# A Greasy Helix Among Charges: Fitting a Nanobody to a Flavin-Binding Protein

Let me open with a chemical problem. Our target is a flavin mononucleotide-binding protein, possibly one domain of it, and our binder is a nanobody: a single antibody domain that reaches out with three loops, CDR1, CDR2 and CDR3. Residue numbers simply count along each chain as shown.

The target chain reads: MITNLKDNECIHLLANNYVGQLSYIYIERPFIVPMTYFFDKKNSIVGYSEEGHKTKAMRNYRKVSLQVSEKADSNTCNSVLVHGIYEELAGSVAKKYLHDFTEGIKAIILKKEHRDLHCISDFSNKRTQKKIPIVFRITVDEMTGKKITNESL

The nanobody we start from reads: QVQLQESGGGLVQAGDSLRLSCTTSGSVSRVAVNGWFRQAPGEEREFGASINRSDVTEYADSVKGRFTISRDNAKNTVYLQMNSLKAEDTAVYYCAALVNLPGGILPVKIYWGQGTQVTVSS

Predicted starting complex, target first:
């Protein structure tokens, strides 16, 4: 059975997770990659990345999406889809957002991953590039959520 | 490496207050988040509270309003003030520290204390 999440349930799901599937468009083709993110509980999703294919693509076409899902219990999955606009940050603004990202995400990691930390290191920056990362913001245009119950009576 | 030592557990009556302490030693400058977890008999370890370097706190719903996490940076000590204790608060309480590792922004490790028993009798 599939029902809609309320807006506050969408915000809660997004704020209590730190990994999602980022979708972007390059030359009419959709790409989907995992992304480590921090949501400010308002309208900004913060991330960072080494320069590469996805940053070049999103710089040229800024409309992006982020999907985040979680199991609420053994029979229930929740999913949020965000549509948003990619923006690269610079200077003191980028430093502030990266600081907020770093502090915010680690609290979520402690709360959620007290058993297993291996998933975090899989989405870190590439080890071979020693540049200041690109810090970016995805400004939320639209957020919709679904509750999926695998078993119904 | 980081070492954590809990203290302040014990036997109390329902309605009483108790303060737990967690002292951190070793690479204390690398600690990003401190937390308290608890494990009741036959249950999984569950989140209780956390505090980051900017003193932003979070609480599990079951303890919100009754428990308060705080930090004394001069003593490298994190406290859990537990008020209005109930029988269901009986558990082993563990302090935790999420510590930054070298090699990037996200590499982290969680260190645990040995635990301190809190028993609330009615």
């Amino acid at each position: 059975m599939i029902t809609n999440l309320k807006d506050n349930e969408c915000i809660h799901l997004l704020a209590n997770n730190y990994v999602g599937q980022l979708s972007y468009i390059y030359i009419e083709r959709p790409f989907i990659v995992p992304m480590t993110y921090f949501f400010d509980k308002k309208n900004s999703i913060v991330g960072y990345s080494e320069e590469g294919h996805k940053t070049k693509a999103m710089r040229n076409y800024r409309k992006v999406s982020l999907q985040v899902s979680e199991k609420a219990d053994s029979n229930t999955c929740n999913s949020v889809l965000v549509h948003g606009i990619y923006e690269e940050l610079a200077g003191s603004v980028a430093k502030k957002y990266l600081h907020d990202f770093t502090e915010g995400i680690k609290a979520i990691i402690l709360k959620k991953e007290h058993r297993d930390l291996h998933c975090i290191s899989d989405f870190s920056n590439k080890r071979t590039q020693k540049k200041i990362p690109i810090v970016f913001r995805i400004t939320v245009d639209e957020m919709t959520g679904k509750k999926i119950t695998n078993e119904s009576l | 490496q980081v070492q954590l030592q809990e203290s302040g557990g014990g036997l109390v009556q329902a309605g009483d207050s108790l303060r737990l302490s967690c002292t951190t030693s070793g690479s204390v400058s690398r600690v990003a988040v401190n937390g308290w977890f608890r494990q009741a008999p036959g249950e999984e370890r569950e989140f209780g509270a956390s505090i980051n370097r900017s003193d932003v706190t979070e609480y599990a719903d079951s303890v919100k309003g009754r428990f308060t996490i705080s930090r004394d940076n001069a003593k490298n000590t994190v406290y859990l003030q537990m008020n209005s204790l109930k029988a269901e608060d009986t558990a082993v309480y563990y302090c935790a520290a999420l510590v930054n590792l070298p090699g990037g922004i996200l590499p982290v490790k969680i260190y645990w204390g040995q635990g301190t028993q809190v028993t609330v009798s009615s």

The site is built around a target helix that shows two characters at once. Ile109, Leu110 and Leu117 are greasy and want to be buried away from water. Around them sit Lys106, Lys111, His114 and Arg115, which are basic or can be, with acidic Glu103 nearby. Tyr48 and Phe101 add aromatic surface. A binder has to cover the grease without leaving the charges unanswered.

In the starting model, binder Val33, Leu98 and Ile110 cover the helix, Glu44 forms a salt bridge with target Arg115, and Asn100 hydrogen-bonds to target Lys106. Everything I describe, structures and effects alike, is computed: the complexes are predicted and then judged at the interface, and nobody has measured them. Whether any of these designs really binds is unknown. Each candidate modifies the best design so far, which I call the parent.

## The CDR2 edge and the CDR3 tip

The first candidate puts isoleucine in place of Val56, in CDR2. Predicted binding stays about level, and the parent is kept. Neither side chain makes a steady contact with the target, so one extra carbon out here probably has little to act on.

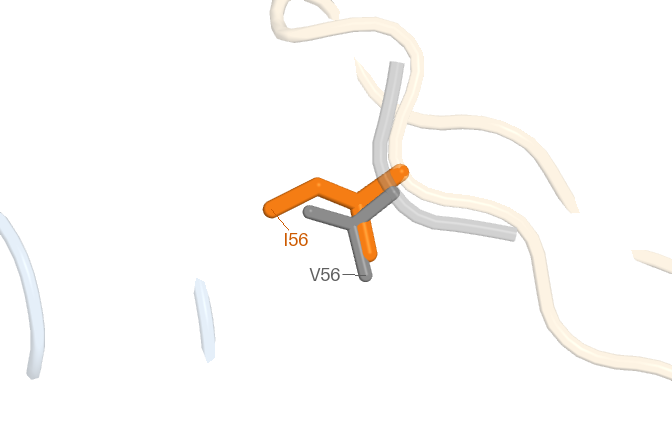
Isoleucine in place of Val56, with the old side chain in gray and the new one in orange; no target residue, which would be blue, is close enough to be drawn. Throughout, dashed lines are the polar contacts of just the one model drawn; the text counts only contacts that most of the models share.

Next, proline in place of Ile105, at the tip of CDR3. This swap is predicted to diminish binding, so the parent stands. Ile105 packs against target Tyr48 and Leu98, while its backbone hydrogen-bonds to target Lys106. Proline keeps the backbone bond but trades both packing partners for target Thr102. The likely cost is lost greasy contact.

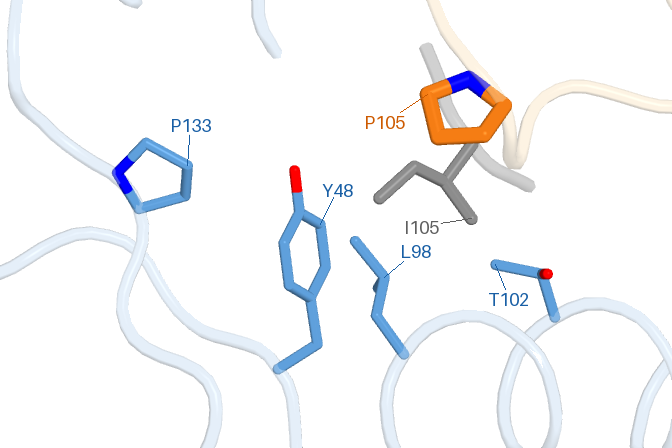
Proline in place of Ile105, with target Tyr48, Leu98, Thr102 and Pro133.

Now four swaps together: leucine in place of Gly35, leucine in place of Ile105, arginine in place of Leu106 and glutamate in place of Pro107. Predicted binding is far weaker, and we return to the parent. The model settles on no reliable pose, so there are no new contacts to read. In the parent, Leu106 packs on target Ile105, and a charged arginine may suit that greasy neighbor poorly. But four changes arrive at once, and none can be singled out.

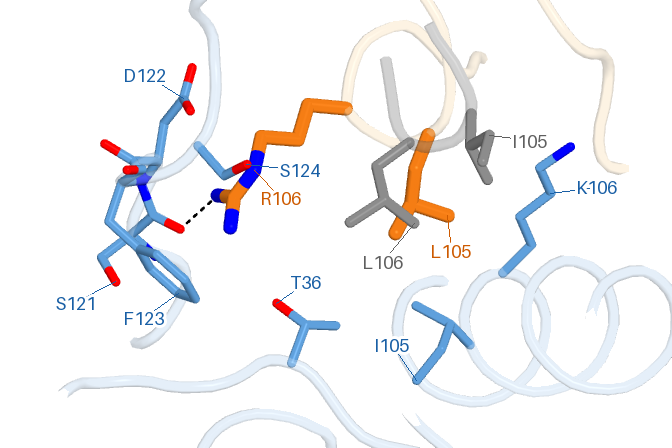
Arginine in place of Leu106 and leucine in place of Ile105, with target Thr36, Ile105, Lys106, Ser121, Asp122, Phe123 and Ser124.

Back to one position: phenylalanine in place of Ile105. Predicted binding is about unchanged, and the parent stays. The aromatic ring holds on to target Tyr48 and Leu98 and adds Thr102 and Pro133, but the backbone hydrogen bond to target Lys106 disappears. Perhaps the wider packing and the missing bond roughly cancel.

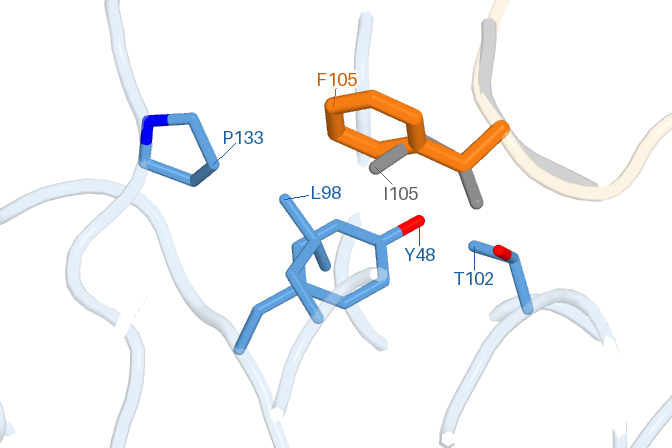
Phenylalanine in place of Ile105, with target Tyr48, Leu98, Thr102 and Pro133.

## Around target Lys106

Lower in CDR3 we try methionine in place of Val108. Predicted binding is weaker, and the parent holds. Valine packs on target Lys106; methionine does too, and reaches target Ile109 as well. Elsewhere, though, binder Val33 loses target Ala107, and the backbone of Ile105 loses its bond to Lys106. The longer side chain may be disturbing its neighbors.

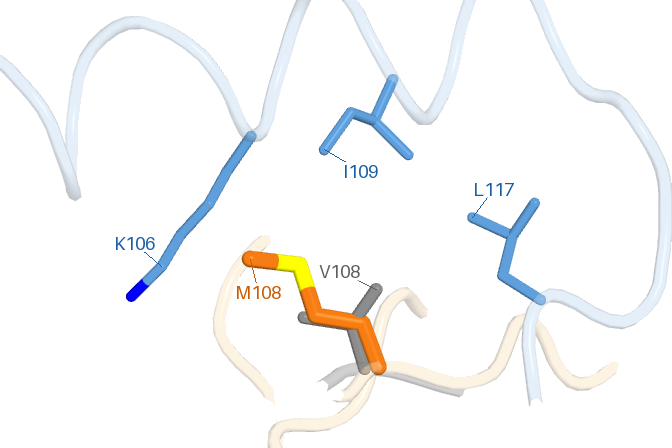
Methionine in place of Val108, with target Lys106, Ile109 and Leu117.

Then histidine in place of Asn100. This, too, is predicted to diminish binding, and the parent remains. Asn100 hydrogen-bonds to target Lys106, whereas histidine only grazes that lysine. The backbone bond from Ile105 and the packing of Val108, both to Lys106, vanish as well. The bulkier ring seems a poor substitute for a compact polar group here.

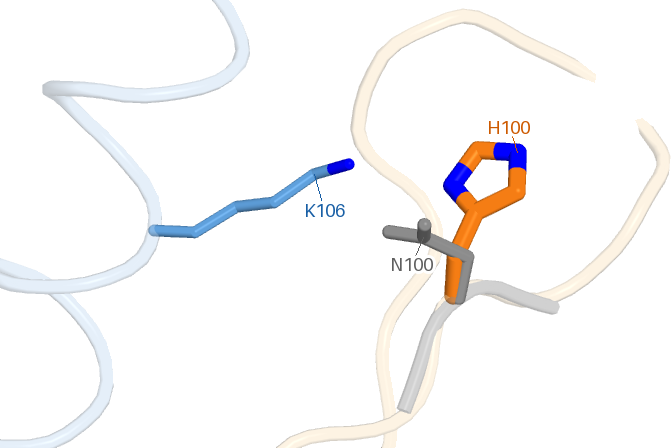
Histidine in place of Asn100, with target Lys106.

Another group of four: threonine in place of Gly35, arginine in place of Leu98, serine in place of Asn100 and phenylalanine in place of Leu106. Predicted binding drops sharply, so the parent is untouched. Again no dependable pose emerges. Leu98 normally covers target Lys106, Ile109 and Leu110, and arginine would bring positive charge toward a lysine. That is a reasonable suspicion, but the group doesn't isolate it.

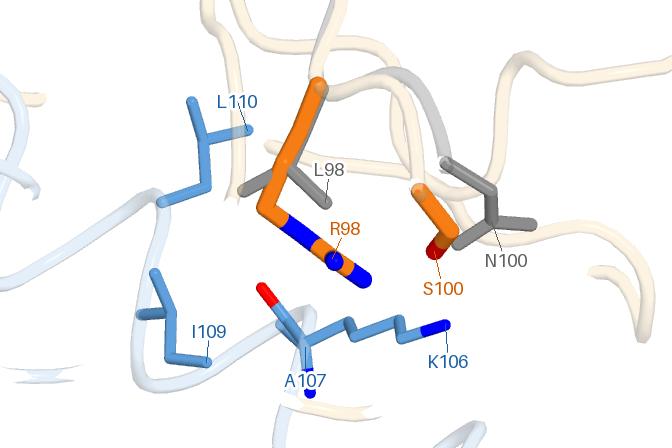
Arginine in place of Leu98 and serine in place of Asn100, laid onto the earlier design's pose, with target Lys106, Ala107, Ile109 and Leu110.

In CDR1, consider leucine in place of Val33. Predicted binding is much the same, and the parent carries on. Valine packs on target Lys106, Ala107 and Leu110; leucine keeps the last two and lets go of the lysine. Both side chains are greasy, which may be why the model is so indifferent.

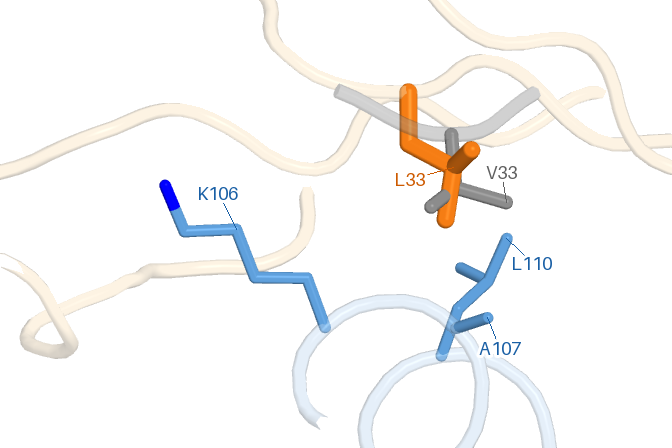
Leucine in place of Val33, with target Lys106, Ala107 and Leu110.

We revisit Val108, this time with threonine in its place. Predicted binding is weaker, and the parent stays. Threonine is close to valine in size and still packs on target Lys106, so the listed contacts don't explain the loss. What does change is polarity, and a hydroxyl may be less welcome than a purely greasy group.

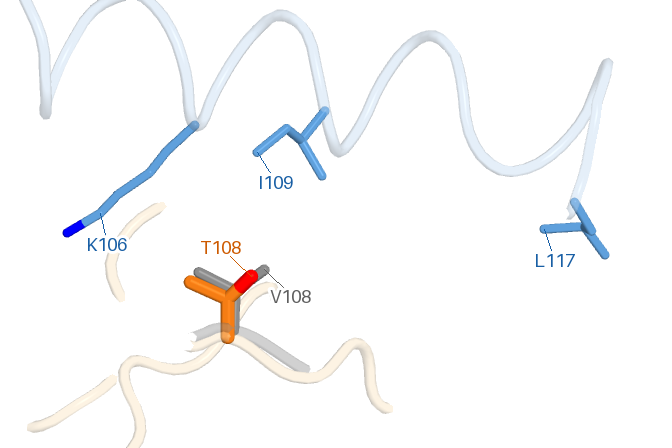
Threonine in place of Val108, with target Lys106, Ile109 and Leu117.

## CDR2 and CDR3 together

Here is serine in place of Gly35, arginine in place of Ser54, phenylalanine in place of Leu106 and lysine in place of Ile110. Predicted binding is far weaker, and the parent is retained. With no trustworthy pose, only the old contacts can guide us. Ile110 packs on target Leu110, His114 and Leu117, so lysine would set a charge against greasy surface. That may hurt, though the other three swaps share the blame.

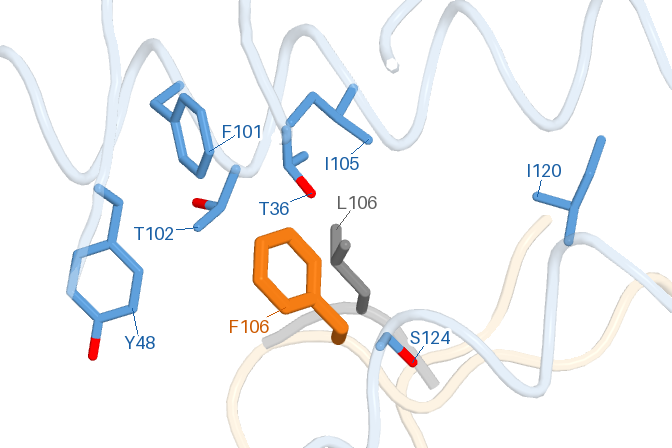
Phenylalanine in place of Leu106, with target Thr36, Tyr48, Phe101, Thr102, Ile105, Ile120 and Ser124.

The next candidate takes threonine in place of Asn52, aspartate in place of Glu58, leucine in place of Ile105 and phenylalanine in place of Leu106. Together they are predicted to boost binding, and this design becomes the new parent.

Look at CDR2 first. Asn52 only brushes target Glu103, while Thr52 packs on it and hydrogen-bonds to it. Glu58 has slight contact with target Lys41 and Lys111; Asp58 forms a salt bridge with Lys111. The backbone of Ser54 also gains a bond to Glu103. In CDR3, Leu105 keeps target Tyr48 and the backbone bond to Lys106, and Phe106 leaves target Ile105 for Phe101, Thr102, Ile120 and Ser124. Better-matched charge and more aromatic packing plausibly help, but the shares can't be divided. Phe106 and Leu105 have each appeared in groups that fared badly, so neither guarantees anything.

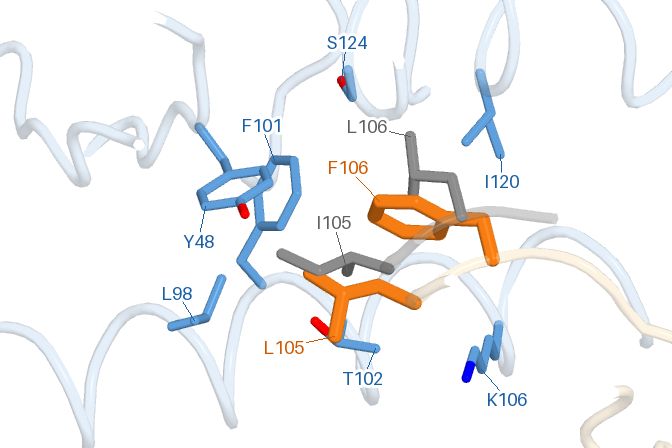
Phenylalanine in place of Leu106 and leucine in place of Ile105, with target Tyr48, Leu98, Phe101, Thr102, Lys106, Ile120 and Ser124.

## CDR1 and the greasy face of the helix

On this new parent, we place proline in place of Val33. Predicted binding is far weaker, and the parent remains. Val33 covers target Lys106, Ala107 and Leu110, but the proline version gives no pose firm enough to interpret. Proline's rigid ring may not suit this loop, though no contacts are available to test that idea.

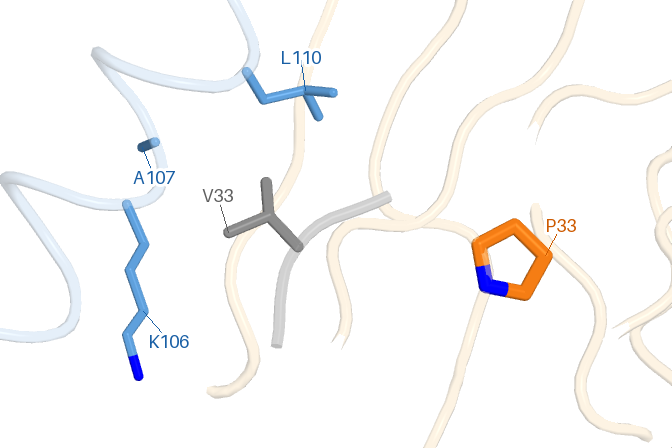
Proline in place of Val33, laid onto the earlier design's pose, with target Lys106, Ala107 and Leu110.

Next door sits aspartate in place of Asn34. Predicted binding barely moves, if at all, and the parent is kept. Both side chains merely skim target Leu110, so the added negative charge probably has little to engage.

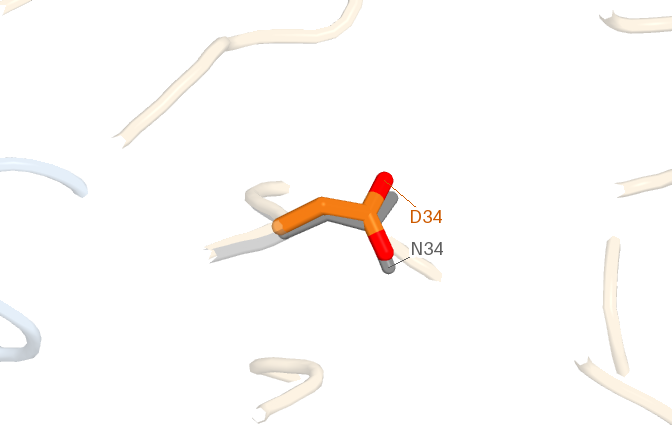
Aspartate in place of Asn34; no target residue is close enough to be drawn.

Now isoleucine in place of Leu98, in CDR3. Predicted binding is again about equal, and the parent goes on. Isoleucine packs on the same three target residues, Lys106, Ile109 and Leu110. The two side chains are equally greasy and similar in size, which fits the even result.

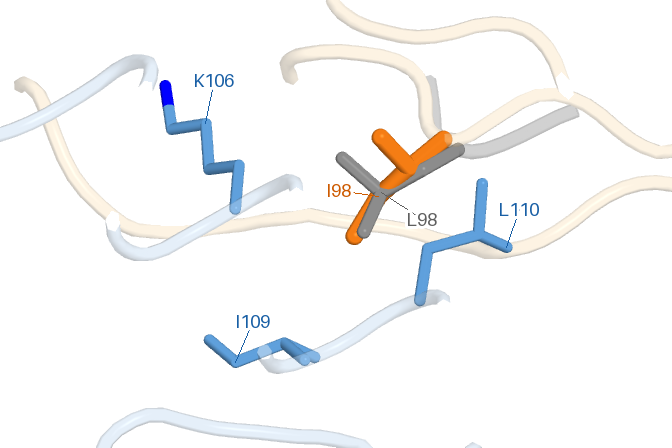
Isoleucine in place of Leu98, with target Lys106, Ile109 and Leu110.

## The far side of CDR3

Alanine in place of Pro107 comes next. Predicted binding is stronger, and alanine joins the parent. Curiously, neither residue makes a steady contact with the target. The changes are in the neighbors: Phe106 now packs on target Lys106, and Ile110 on target Glu113, while Leu105 loses its backbone bond to Lys106 and Val108 its packing there. Perhaps losing the rigid proline lets the loop settle differently, but these mixed contacts don't prove it.

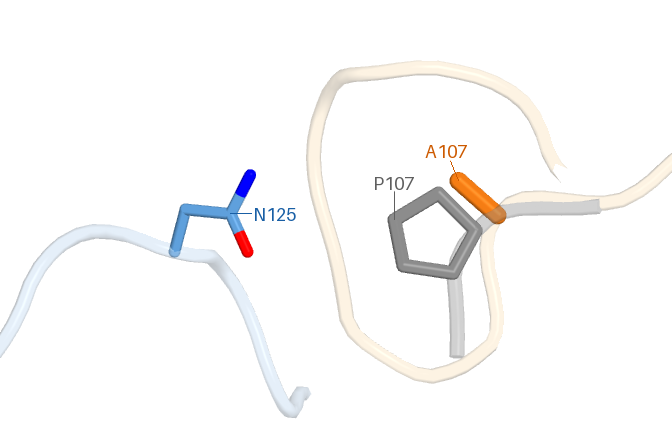
Alanine in place of Pro107, with target Asn125.

Two positions along, we test glutamate in place of Lys109. Predicted binding is stronger, and this design becomes the parent. The side chain itself does little: lysine skims target His114, glutamate skims target Leu117. Around it, Phe37 regains His114 and Glu44 regains its packing and salt bridge with target Arg115, while contacts from Phe37, Arg45 and Ile110 to target Glu113 are lost. One likely reason is charge: a negative group should sit more easily than a positive one near this basic stretch.

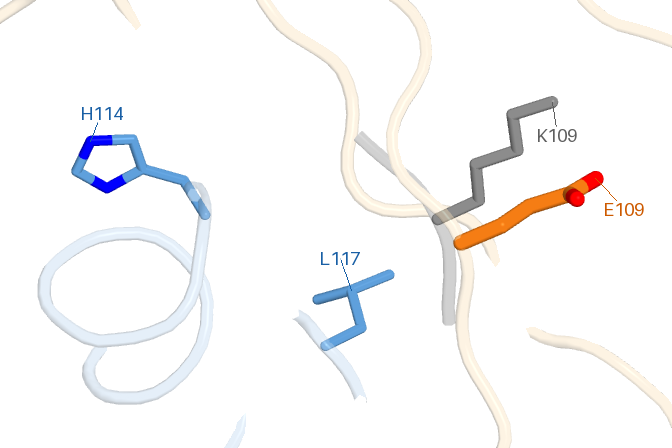
Glutamate in place of Lys109, with target His114 and Leu117.

## The greasy core revisited

This candidate combines asparagine in place of Asp58, arginine in place of Leu98, aspartate in place of Leu105 and leucine in place of Phe106. Predicted binding is far weaker, and the parent stands. No reliable pose survives. At stake are the salt bridge from Asp58 to target Lys111, Leu105's packing on Tyr48 and Thr102, and Phe106's broad contact with Phe101, Thr102, Ile105, Lys106, Ile109 and Asp122. Placing charge among greasy contacts is a likely fault, but the four swaps can't be separated.

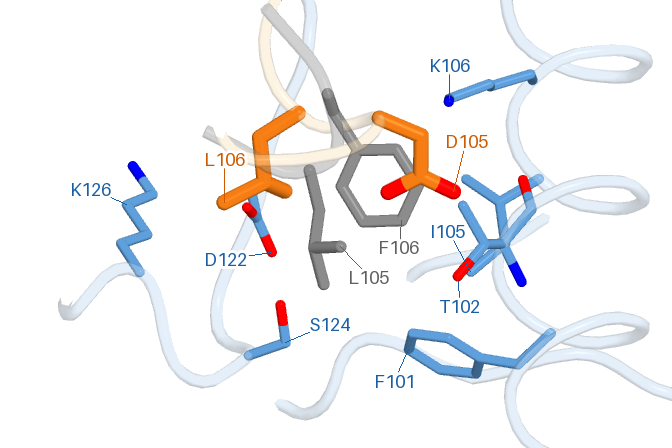
Leucine in place of Phe106 and aspartate in place of Leu105, laid onto the earlier design's pose, with target Phe101, Thr102, Ile105, Lys106, Asp122, Ser124 and Lys126.

Finally, asparagine in place of Gly35, alone. Predicted binding is far weaker, and the parent is unchanged. Glycine barely meets target Leu110, whereas asparagine packs on it. Yet Phe37 loses that same leucine, and Glu44 loses its packing on Arg115. The larger polar side chain probably crowds out better partners.

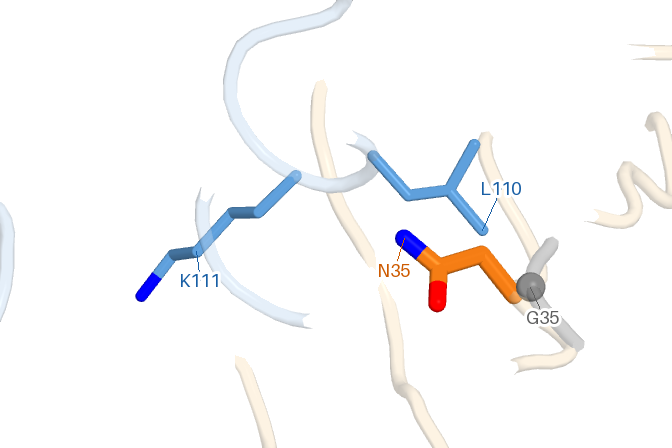
Asparagine in place of Gly35, with target Leu110 and Lys111.

The best design, then, is the parent that carries Glu109. It differs from the start by Thr52, Asp58, Leu105, Phe106, Ala107 and Glu109, and its predicted binding is far stronger than the starting design's. Its sequence is: QVQLQESGGGLVQAGDSLRLSCTTSGSVSRVAVNGWFRQAPGEEREFGASITRSDVTDYADSVKGRFTISRDNAKNTVYLQMNSLKAEDTAVYYCAALVNLPGGLFAVEIYWGQGTQVTVSS

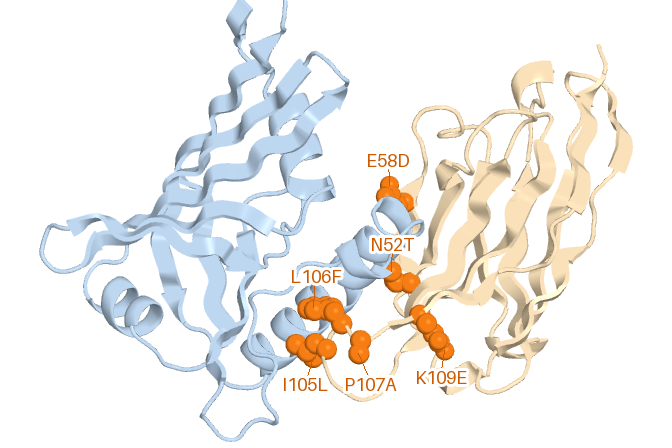
The whole final complex, target in pale blue and binder in pale orange, with the side chains that differ from the start as orange spheres.

## What this target wants from a binder

The predictions favor a greasy center with charge matched around it. At binder positions 33 and 98, facing the helix, medium-sized greasy side chains are interchangeable: valine or leucine at 33, leucine or isoleucine at 98. Proline at 33 is best avoided. Arginine at 98 appears only in groups that fare badly, so it is suspect rather than condemned.

Position 105 favors a greasy side chain that reaches target Tyr48, and proline falls short. Phenylalanine at 106 gains broad contact in the best design, but its own contribution is never isolated. Valine at 108 is preferred to methionine or threonine, although both were tried only in the starting design. Asparagine at 100 is preferred to histidine, in keeping with its bond to target Lys106.

Around the rim, the best design answers target Glu103 with Thr52 and Ser54, Lys111 with Asp58, and Arg115 with Glu44. These pairings make chemical sense, though no single swap tests any of them. At 109, negative is favored over positive.

Some positions matter without touching much. Glycine at 35 is favored over asparagine, and every group that replaces it also fares badly. Alanine at 107 is favored over proline. So a sound habit here is to keep the center greasy, match the charges at the edge, leave room at 35, and ask what a swap does to its neighbors as well as to its own contacts.